# Shaping an antibody Fv against a bacterial DUF4911 domain-containing protein

Target sequence: MQRYFRVDRKNIAFLKFILEAYDGMAVMRTLGPHEGVVELMIAPDFERDVNEILDNLRGEFEVQPIDPPADIKEL

Starting antibody Fv: VH: EVQLQQSGTVLARPGASVKMSCEASGYTFTRYYMHWLKKRPGQGLEWIGTIYPGNGDTSYNQRFKGKAKLTAVTSTSTAYMELSSLTNEDSAVYYCTRVFGPLFRLALFAYWGQGTTLTVSS VL: DIQMTQTTSSLSASLGDRVTISCRASQDIDELLTWYQQKPDGTVKLLIYYASILRSGVPSRFSGSGSGTDYSLTISNLEQEDVANYFCQQFYSSPATFGGGTKLEIK

Backbone model:
Amino acid sequence: MQRYFRVDRKNIAFLKFILEAYDGMAVMRTLGPHEGVVELMIAPDFERDVNEILDNLRGEFEVQPIDPPADIKEL
Amino acid sequence: EVQLQQSGTVLARPGASVKMSCEASGYTFTRYYMHWLKKRPGQGLEWIGTIYPGNGDTSYNQRFKGKAKLTAVTSTSTAYMELSSLTNEDSAVYYCTRVFGPLFRLALFAYWGQGTTLTVSS
Amino acid sequence: DIQMTQTTSSLSASLGDRVTISCRASQDIDELLTWYQQKPDGTVKLLIYYASILRSGVPSRFSGSGSGTDYSLTISNLEQEDVANYFCQQFYSSPATFGGGTKLEIK
């Protein structure tokens, strides 16, 4: 499952570190480093856990859900 | 608001055991790792170990294996630490801490109890 | 284990001053470093994590910087409430380890 977020540039590295510390939960790709746009690939069984982590982090810094950018490159 | 209320000061003899508590409120107790720390005067803090109250899983600093035992009771939202075979080296202030976010295995200690002072004297 | 060293154990400064507290790791810790404040009443707060990210609710006069083995906490415009012990902690590897602390007093 793919989700898209806007995150302050200064927090992208930390967010990536947190999410990737959990084996097989999610992988993060930075699409717009200056705009703070990130893509999150979430494993099927971990959607609730990822949402809970992101909801907690929103108390500390911006992690705003956005619509998929129009020009996303497929892998 | 998140609060961690620790049990009161303990006076103990060498060789005894003591069990101290950390009562949590203001969050979902079973979804956050709880850590325990030791502070001796004139020294930096030492990490003792952690427990995940949701399933009771523990991990310990090798230095404290056999010394400390961590448990949790979910019905009262209370974490416990038992210290055994006490010596003067165990005299310290002990803190419980809650991690930054749910499921965080990282040692980011966002909320701290007030500390429990243990004095071991002959 | 990774050793964390704060060579300055106490520091005295005036209201309104800027102070810098140093922390050194025995190896590269990739900015996986946290700063804490312990007030005289024993209350402990997390101020800064990931070397430079200010925790929500912490005054902007606090800042963190550094990389590799060398890290700093800077406090600008010192206020009376800043009287505390400040200590660093690495979360790069287990076990987590802490600096010895720097006690800040205002004169």

The site is largely helical. The target offers hydrophobic and aromatic side chains, including Phe14, Phe17, Ile18, Tyr22 and Leu57, alongside polar Asn56 and acidic Asp49, Glu52 and Glu60.

All structures and outcomes here are computed predictions, not measurements. Numbering is sequential along each chain. Each variant is built on and compared with the best design so far, called the reference.

## 1. Heavy-chain Phe104Val + light-chain Ser56Asn

What do heavy-chain Phe104Val + light-chain Ser56Asn do? The modelled interaction gets weaker, so the reference stays. Heavy-chain Phe104 rests against target Ile18, while light-chain Ser56 hydrogen-bonds to target Gly59 and Glu60. Valine may lack the reach, but the variant cannot be placed reliably, and either mutation could be responsible.

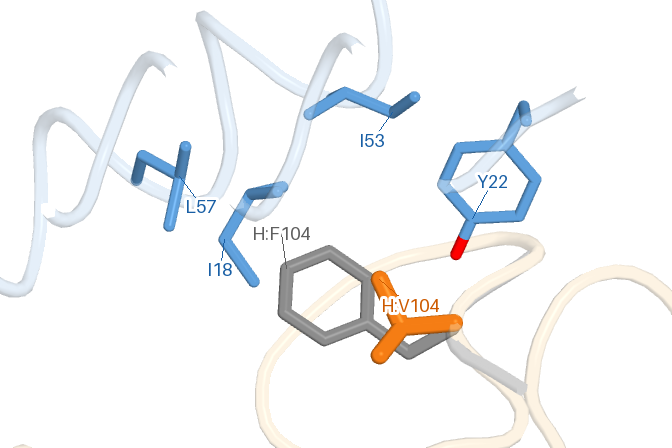
Heavy-chain Phe104Val, old side chain gray and new orange, with target Ile18, Tyr22, Ile53 and Leu57 in blue. The close-ups each come from a single predicted structure, whose polar contacts are dashed; the description keeps to bonds found in a majority of the models.

## 2. Light-chain Tyr49Asp + Tyr50Ile

How does light-chain Tyr49Asp + Tyr50Ile fare? The modelled interaction is far weaker, and both mutations are dropped. The two tyrosines lie against target Phe14, with the second also touching Ala13. The new arrangement is uncertain, but removing both rings and putting charge beside a hydrophobic patch is plausibly costly.

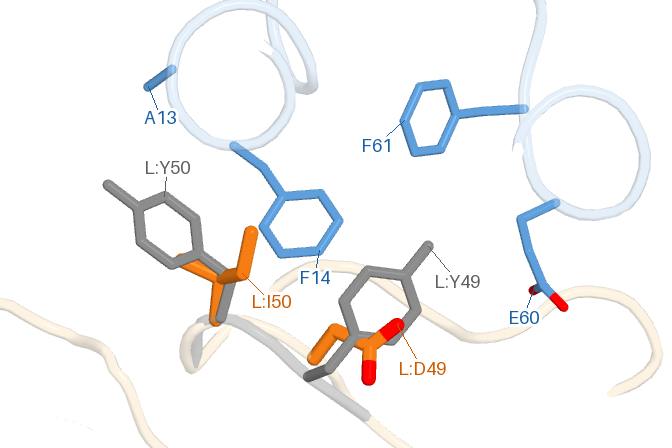
Light-chain Tyr49Asp + Tyr50Ile overlaid on the reference pose, with target Ala13, Phe14, Glu60 and Phe61.

## 3. Heavy-chain Tyr32Arg + light-chain Tyr50Leu

What about heavy-chain Tyr32Arg + light-chain Tyr50Leu? The pair greatly weakens the modelled interaction and is discarded. Heavy-chain Tyr32 only grazes target Asn56, whereas light-chain Tyr50 covers target Ala13 and Phe14. Losing either ring could matter, and there is no dependable structure to consult.

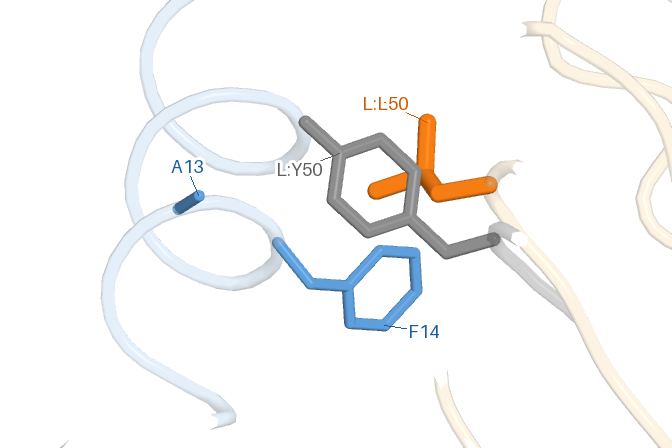
Light-chain Tyr50Leu beside target Ala13 and Phe14.

## 4. Heavy-chain Leu103Trp + light-chain Leu32Tyr

What happens with heavy-chain Leu103Trp + light-chain Leu32Tyr? The modelled interaction weakens, and the reference stands. Tryptophan still touches target Tyr22 and Asp49 and adds Glu52 and Ile53. However, two backbone hydrogen bonds to target Tyr22 vanish, and light-chain position 32 loses target Phe17. These losses may outweigh the added packing.

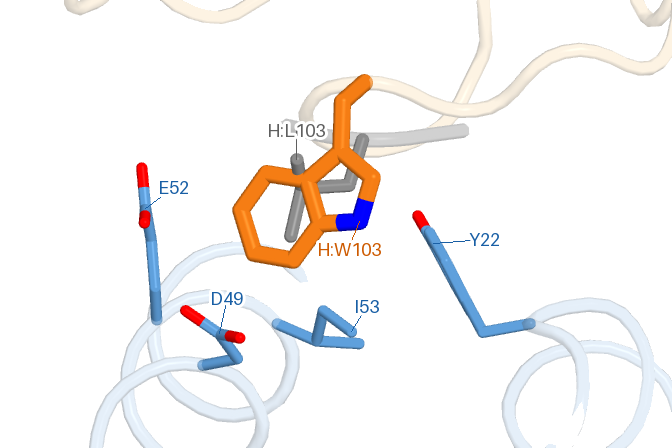
Heavy-chain Leu103Trp with target Tyr22, Asp49, Glu52 and Ile53.

## 5. Heavy-chain Phe104Leu

What does heavy-chain Phe104Leu do alone? It strengthens the modelled interaction, giving a new reference. Leucine keeps the contact with target Ile18 and adds packing against Tyr22. The backbone hydrogen bonds from heavy-chain positions 103 and 104 to target Tyr22 give way to one from heavy-chain Pro102, suggesting that the smaller side chain lets the loop resettle.

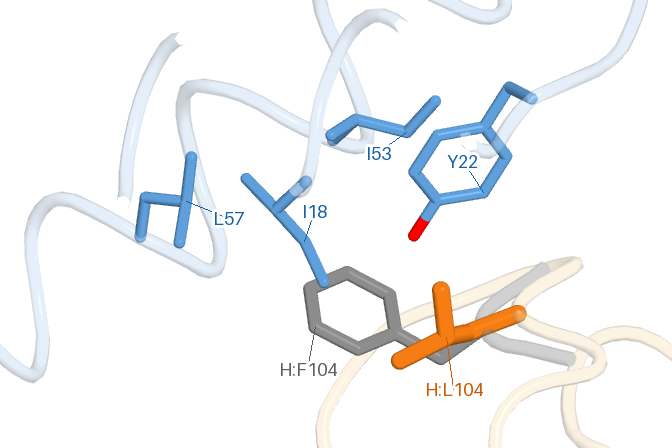
Heavy-chain Phe104Leu among target Ile18, Tyr22, Ile53 and Leu57.

## 6. Heavy-chain Tyr32Leu

How does heavy-chain Tyr32Leu compare? The modelled interaction gets weaker, so tyrosine stays. Leucine presses against target Asn56, which tyrosine only brushes. Although some contacts form elsewhere, heavy-chain Arg31 loses its salt bridge to target Asp49, and heavy-chain Phe100 leaves target Leu57. The cost may therefore be indirect.

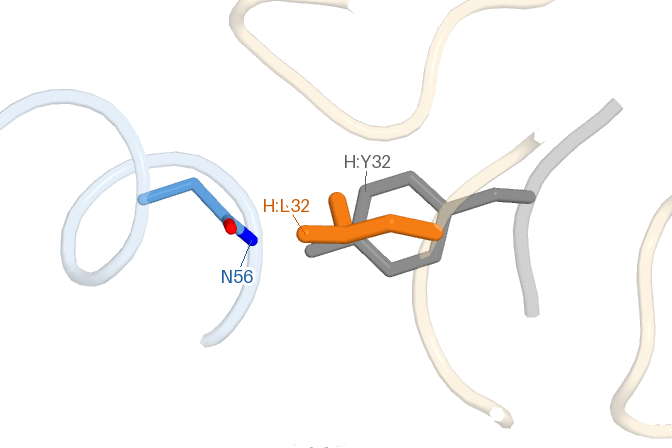
Heavy-chain Tyr32Leu beside target Asn56.

## 7. Heavy-chain Phe100His + light-chain Tyr49Arg

What follows from heavy-chain Phe100His + light-chain Tyr49Arg? The modelled interaction becomes much weaker, and neither is kept. Both original rings touch target Phe14, and the phenylalanine also reaches Leu57 and Glu60. More polar replacements may suit this largely hydrophobic surface poorly, though their placement is unresolved.

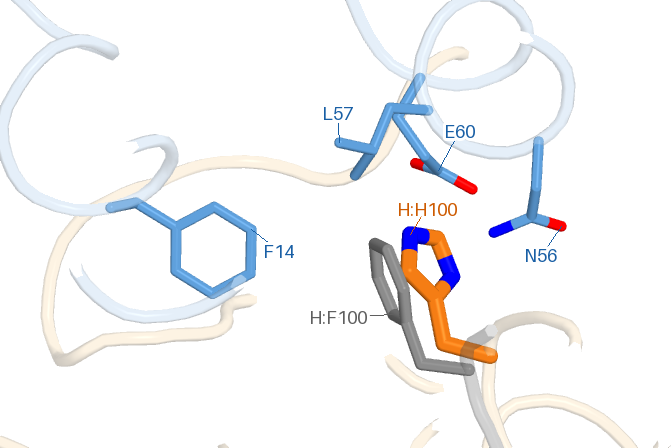
Heavy-chain Phe100His overlaid on the reference pose, with target Phe14, Asn56, Leu57 and Glu60.

## 8. Light-chain Tyr50Phe + Ser56Arg

Where does light-chain Tyr50Phe + Ser56Arg lead? The modelled interaction is essentially unchanged, and the reference remains. Phenylalanine retains target Ala13 and Phe14 and adds Phe17, suggesting that the tyrosine hydroxyl is dispensable. Arginine, like serine, contacts target Gly59 and Glu60, but loses a backbone hydrogen bond and forms no salt bridge.

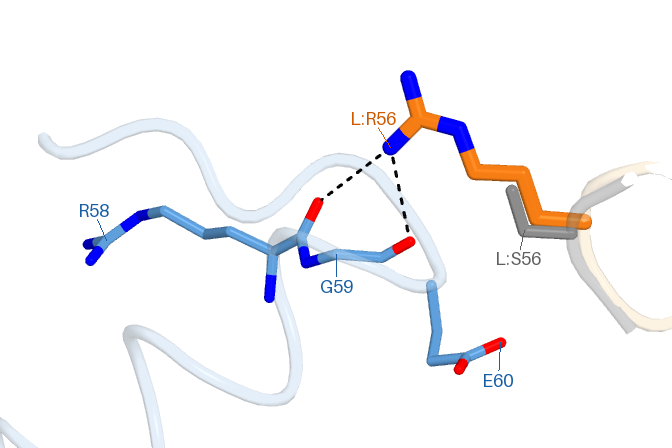
Light-chain Ser56Arg with target Arg58, Gly59 and Glu60.

## 9. Light-chain Leu32Pro + Tyr49Gln

What comes of light-chain Leu32Pro + Tyr49Gln? The modelled interaction gets stronger, and both carry forward. Proline takes over the contact with target Phe17, and glutamine the one with Phe14. Light-chain Tyr50 gains target Phe17, while heavy-chain Leu104 loses target Ile18. These small shifts do not clearly explain the gain.

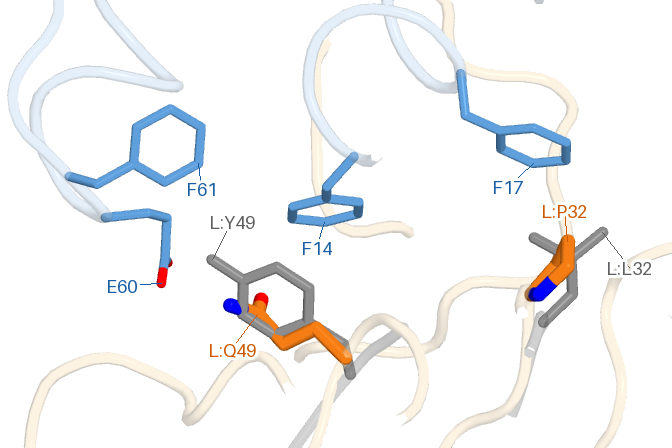
Light-chain Leu32Pro + Tyr49Gln with target Phe14, Phe17, Glu60 and Phe61.

## 10. Heavy-chain Pro102Ile + light-chain Phe91Ile

How about heavy-chain Pro102Ile + light-chain Phe91Ile? A weaker modelled interaction leaves the reference in place. Heavy-chain position 102 gains a backbone hydrogen bond to target Asn56 but loses Glu52, while light-chain position 91 keeps target Phe17. The salt bridge between heavy-chain Arg31 and target Asp49 breaks again, which may contribute.

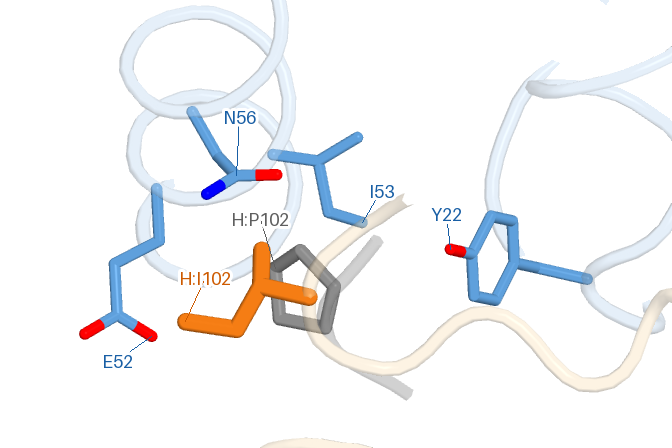
Heavy-chain Pro102Ile with target Tyr22, Glu52, Ile53 and Asn56.

## 11. Heavy-chain Arg98Leu + Leu108Val

What is the effect of heavy-chain Arg98Leu + Leu108Val? The modelled interaction weakens sharply, and the pair is dropped. The arginine hardly reaches target Asn56, while the leucine sits against target Phe14. Shorter reach or altered loop support could be responsible, but the variant's position is too uncertain to tell.

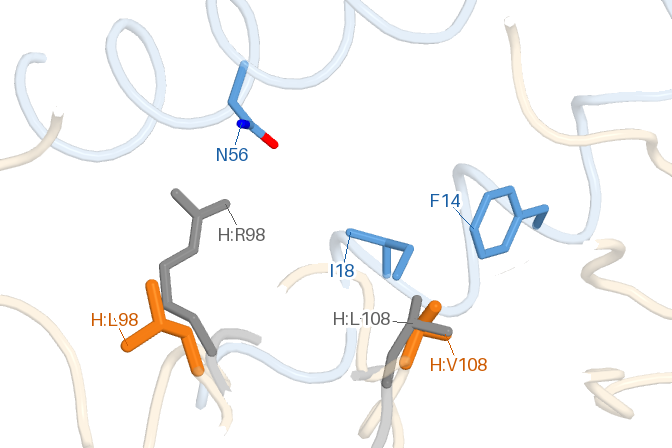
Heavy-chain Arg98Leu + Leu108Val overlaid on the reference pose, with target Phe14, Ile18 and Asn56.

## 12. Heavy-chain Gly101Leu + light-chain Phe91Tyr

What do heavy-chain Gly101Leu + light-chain Phe91Tyr bring? The modelled interaction strengthens, making this the reference. Glycine only skims target Tyr22 and Asn56, whereas leucine settles against Ile18, Asn56 and Leu57. The light-chain ring stays on target Phe17. Filling hydrophobic space is a likely explanation, though the two mutations are not separated.

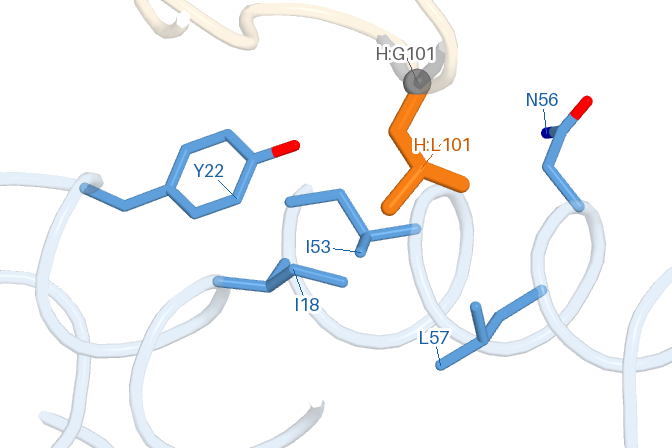
Heavy-chain Gly101Leu among target Ile18, Tyr22, Ile53, Asn56 and Leu57.

## 13. Heavy-chain Phe100Tyr + Leu104Met

How does heavy-chain Phe100Tyr + Leu104Met turn out? The modelled interaction is stronger, and both join the reference. Tyrosine keeps target Phe14 and Glu60 but gives up Ile18 and Leu57. Methionine holds target Tyr22 and adds Ile18, which heavy-chain Leu106 also gains and heavy-chain Leu101 loses. Flexible methionine may help the loop repack more snugly.

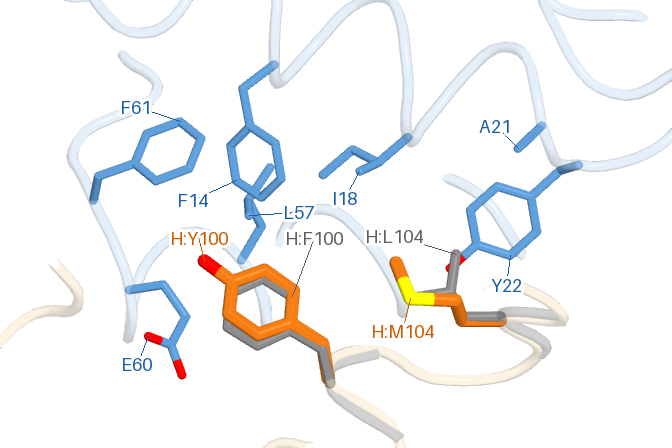
Heavy-chain Phe100Tyr + Leu104Met with target residues including Phe14, Ile18, Tyr22 and Glu60.

## 14. Heavy-chain Tyr32Ala + light-chain Tyr50Val

What results from heavy-chain Tyr32Ala + light-chain Tyr50Val? The modelled interaction gets far weaker, so both tyrosines stay. In the reference, heavy-chain Tyr32 now hydrogen-bonds to target Asn56, whereas alanine makes no lasting contact. Valine keeps target Phe14 and Phe17 but loses Ala13, and probably covers the patch less fully than a ring.

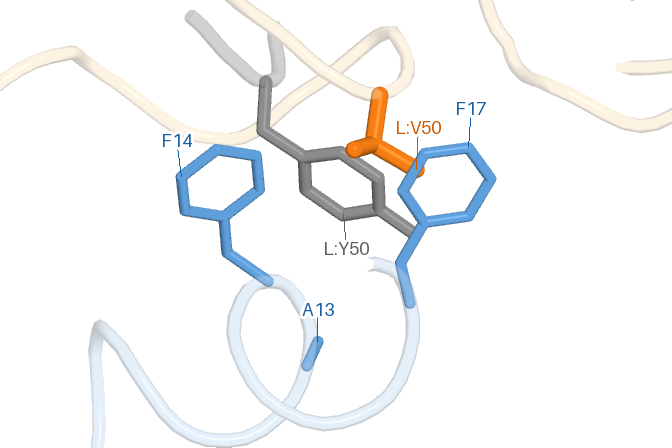
Light-chain Tyr50Val beside target Ala13, Phe14 and Phe17.

## 15. Heavy-chain Tyr32Gly + Tyr100Gln

And heavy-chain Tyr32Gly + Tyr100Gln? The modelled interaction is much weaker, and the reference holds. Glycine loses the hydrogen bond to target Asn56. Glutamine gives up target Phe14 and scarcely meets Glu60. Contacts gained elsewhere apparently cannot make up for the two tyrosines.

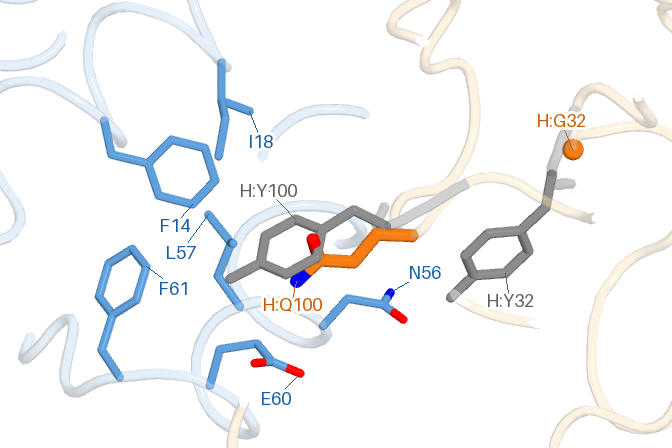
Heavy-chain Tyr32Gly + Tyr100Gln with target residues including Phe14, Asn56 and Glu60.

## 16. Heavy-chain Leu101Thr

What does heavy-chain Leu101Thr change? It weakens the modelled interaction, so leucine stays. Threonine touches target Ile53 instead of Asn56 and Leu57, and heavy-chain Pro102 loses its backbone hydrogen bond to target Tyr22. This lone mutation suggests that the position benefits from leucine's hydrophobic reach.

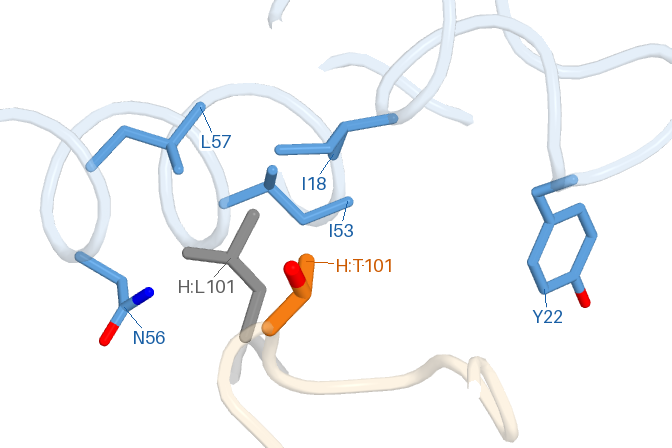
Heavy-chain Leu101Thr among target Ile18, Tyr22, Ile53, Asn56 and Leu57.

## What does this target want?

Variant 13 is the best overall, with a far stronger modelled interaction than the start. It carries heavy-chain Phe100Tyr + Gly101Leu + Phe104Met and light-chain Leu32Pro + Tyr49Gln + Phe91Tyr.

Final sequence: VH: EVQLQQSGTVLARPGASVKMSCEASGYTFTRYYMHWLKKRPGQGLEWIGTIYPGNGDTSYNQRFKGKAKLTAVTSTSTAYMELSSLTNEDSAVYYCTRVYLPLMRLALFAYWGQGTTLTVSS VL: DIQMTQTTSSLSASLGDRVTISCRASQDIDEPLTWYQQKPDGTVKLLIQYASILRSGVPSRFSGSGSGTDYSLTISNLEQEDVANYFCQQYYSSPATFGGGTKLEIK

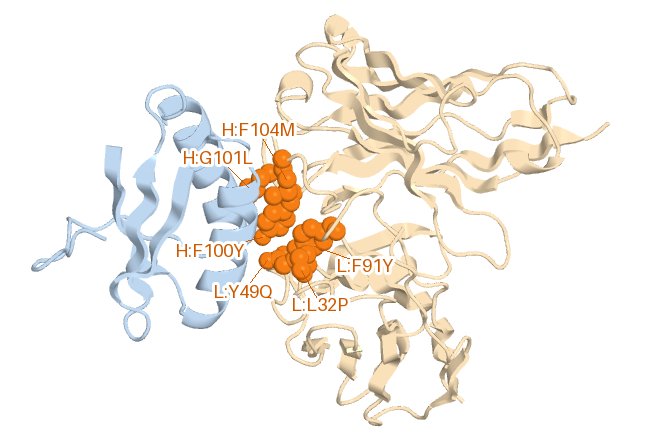
The final complex, target pale blue and binder pale orange, with side chains changed from the start as orange spheres.

The predictions favor a hydrophobic third heavy-chain loop spread across target Phe14, Ile18, Tyr22 and Leu57: an aromatic at 100, leucine at 101, proline at 102, leucine or methionine at 104, and leucines retained at 103, 106 and 108. They also favor aromatic rings at light-chain 50 and 91, around target Phe14 and Phe17. The polar contacts to preserve join heavy-chain Arg31 to target Asp49 and Glu52, heavy-chain Tyr32 to target Asn56, and light-chain Arg55 to target Glu60.

The predictions disfavor replacing heavy-chain Tyr32 or putting threonine at heavy-chain 101. Less certainly, because the evidence comes from paired mutations, they disfavor charge at light-chain 49, aliphatic side chains at light-chain 50, histidine or glutamine at heavy-chain 100, and tryptophan at heavy-chain 103.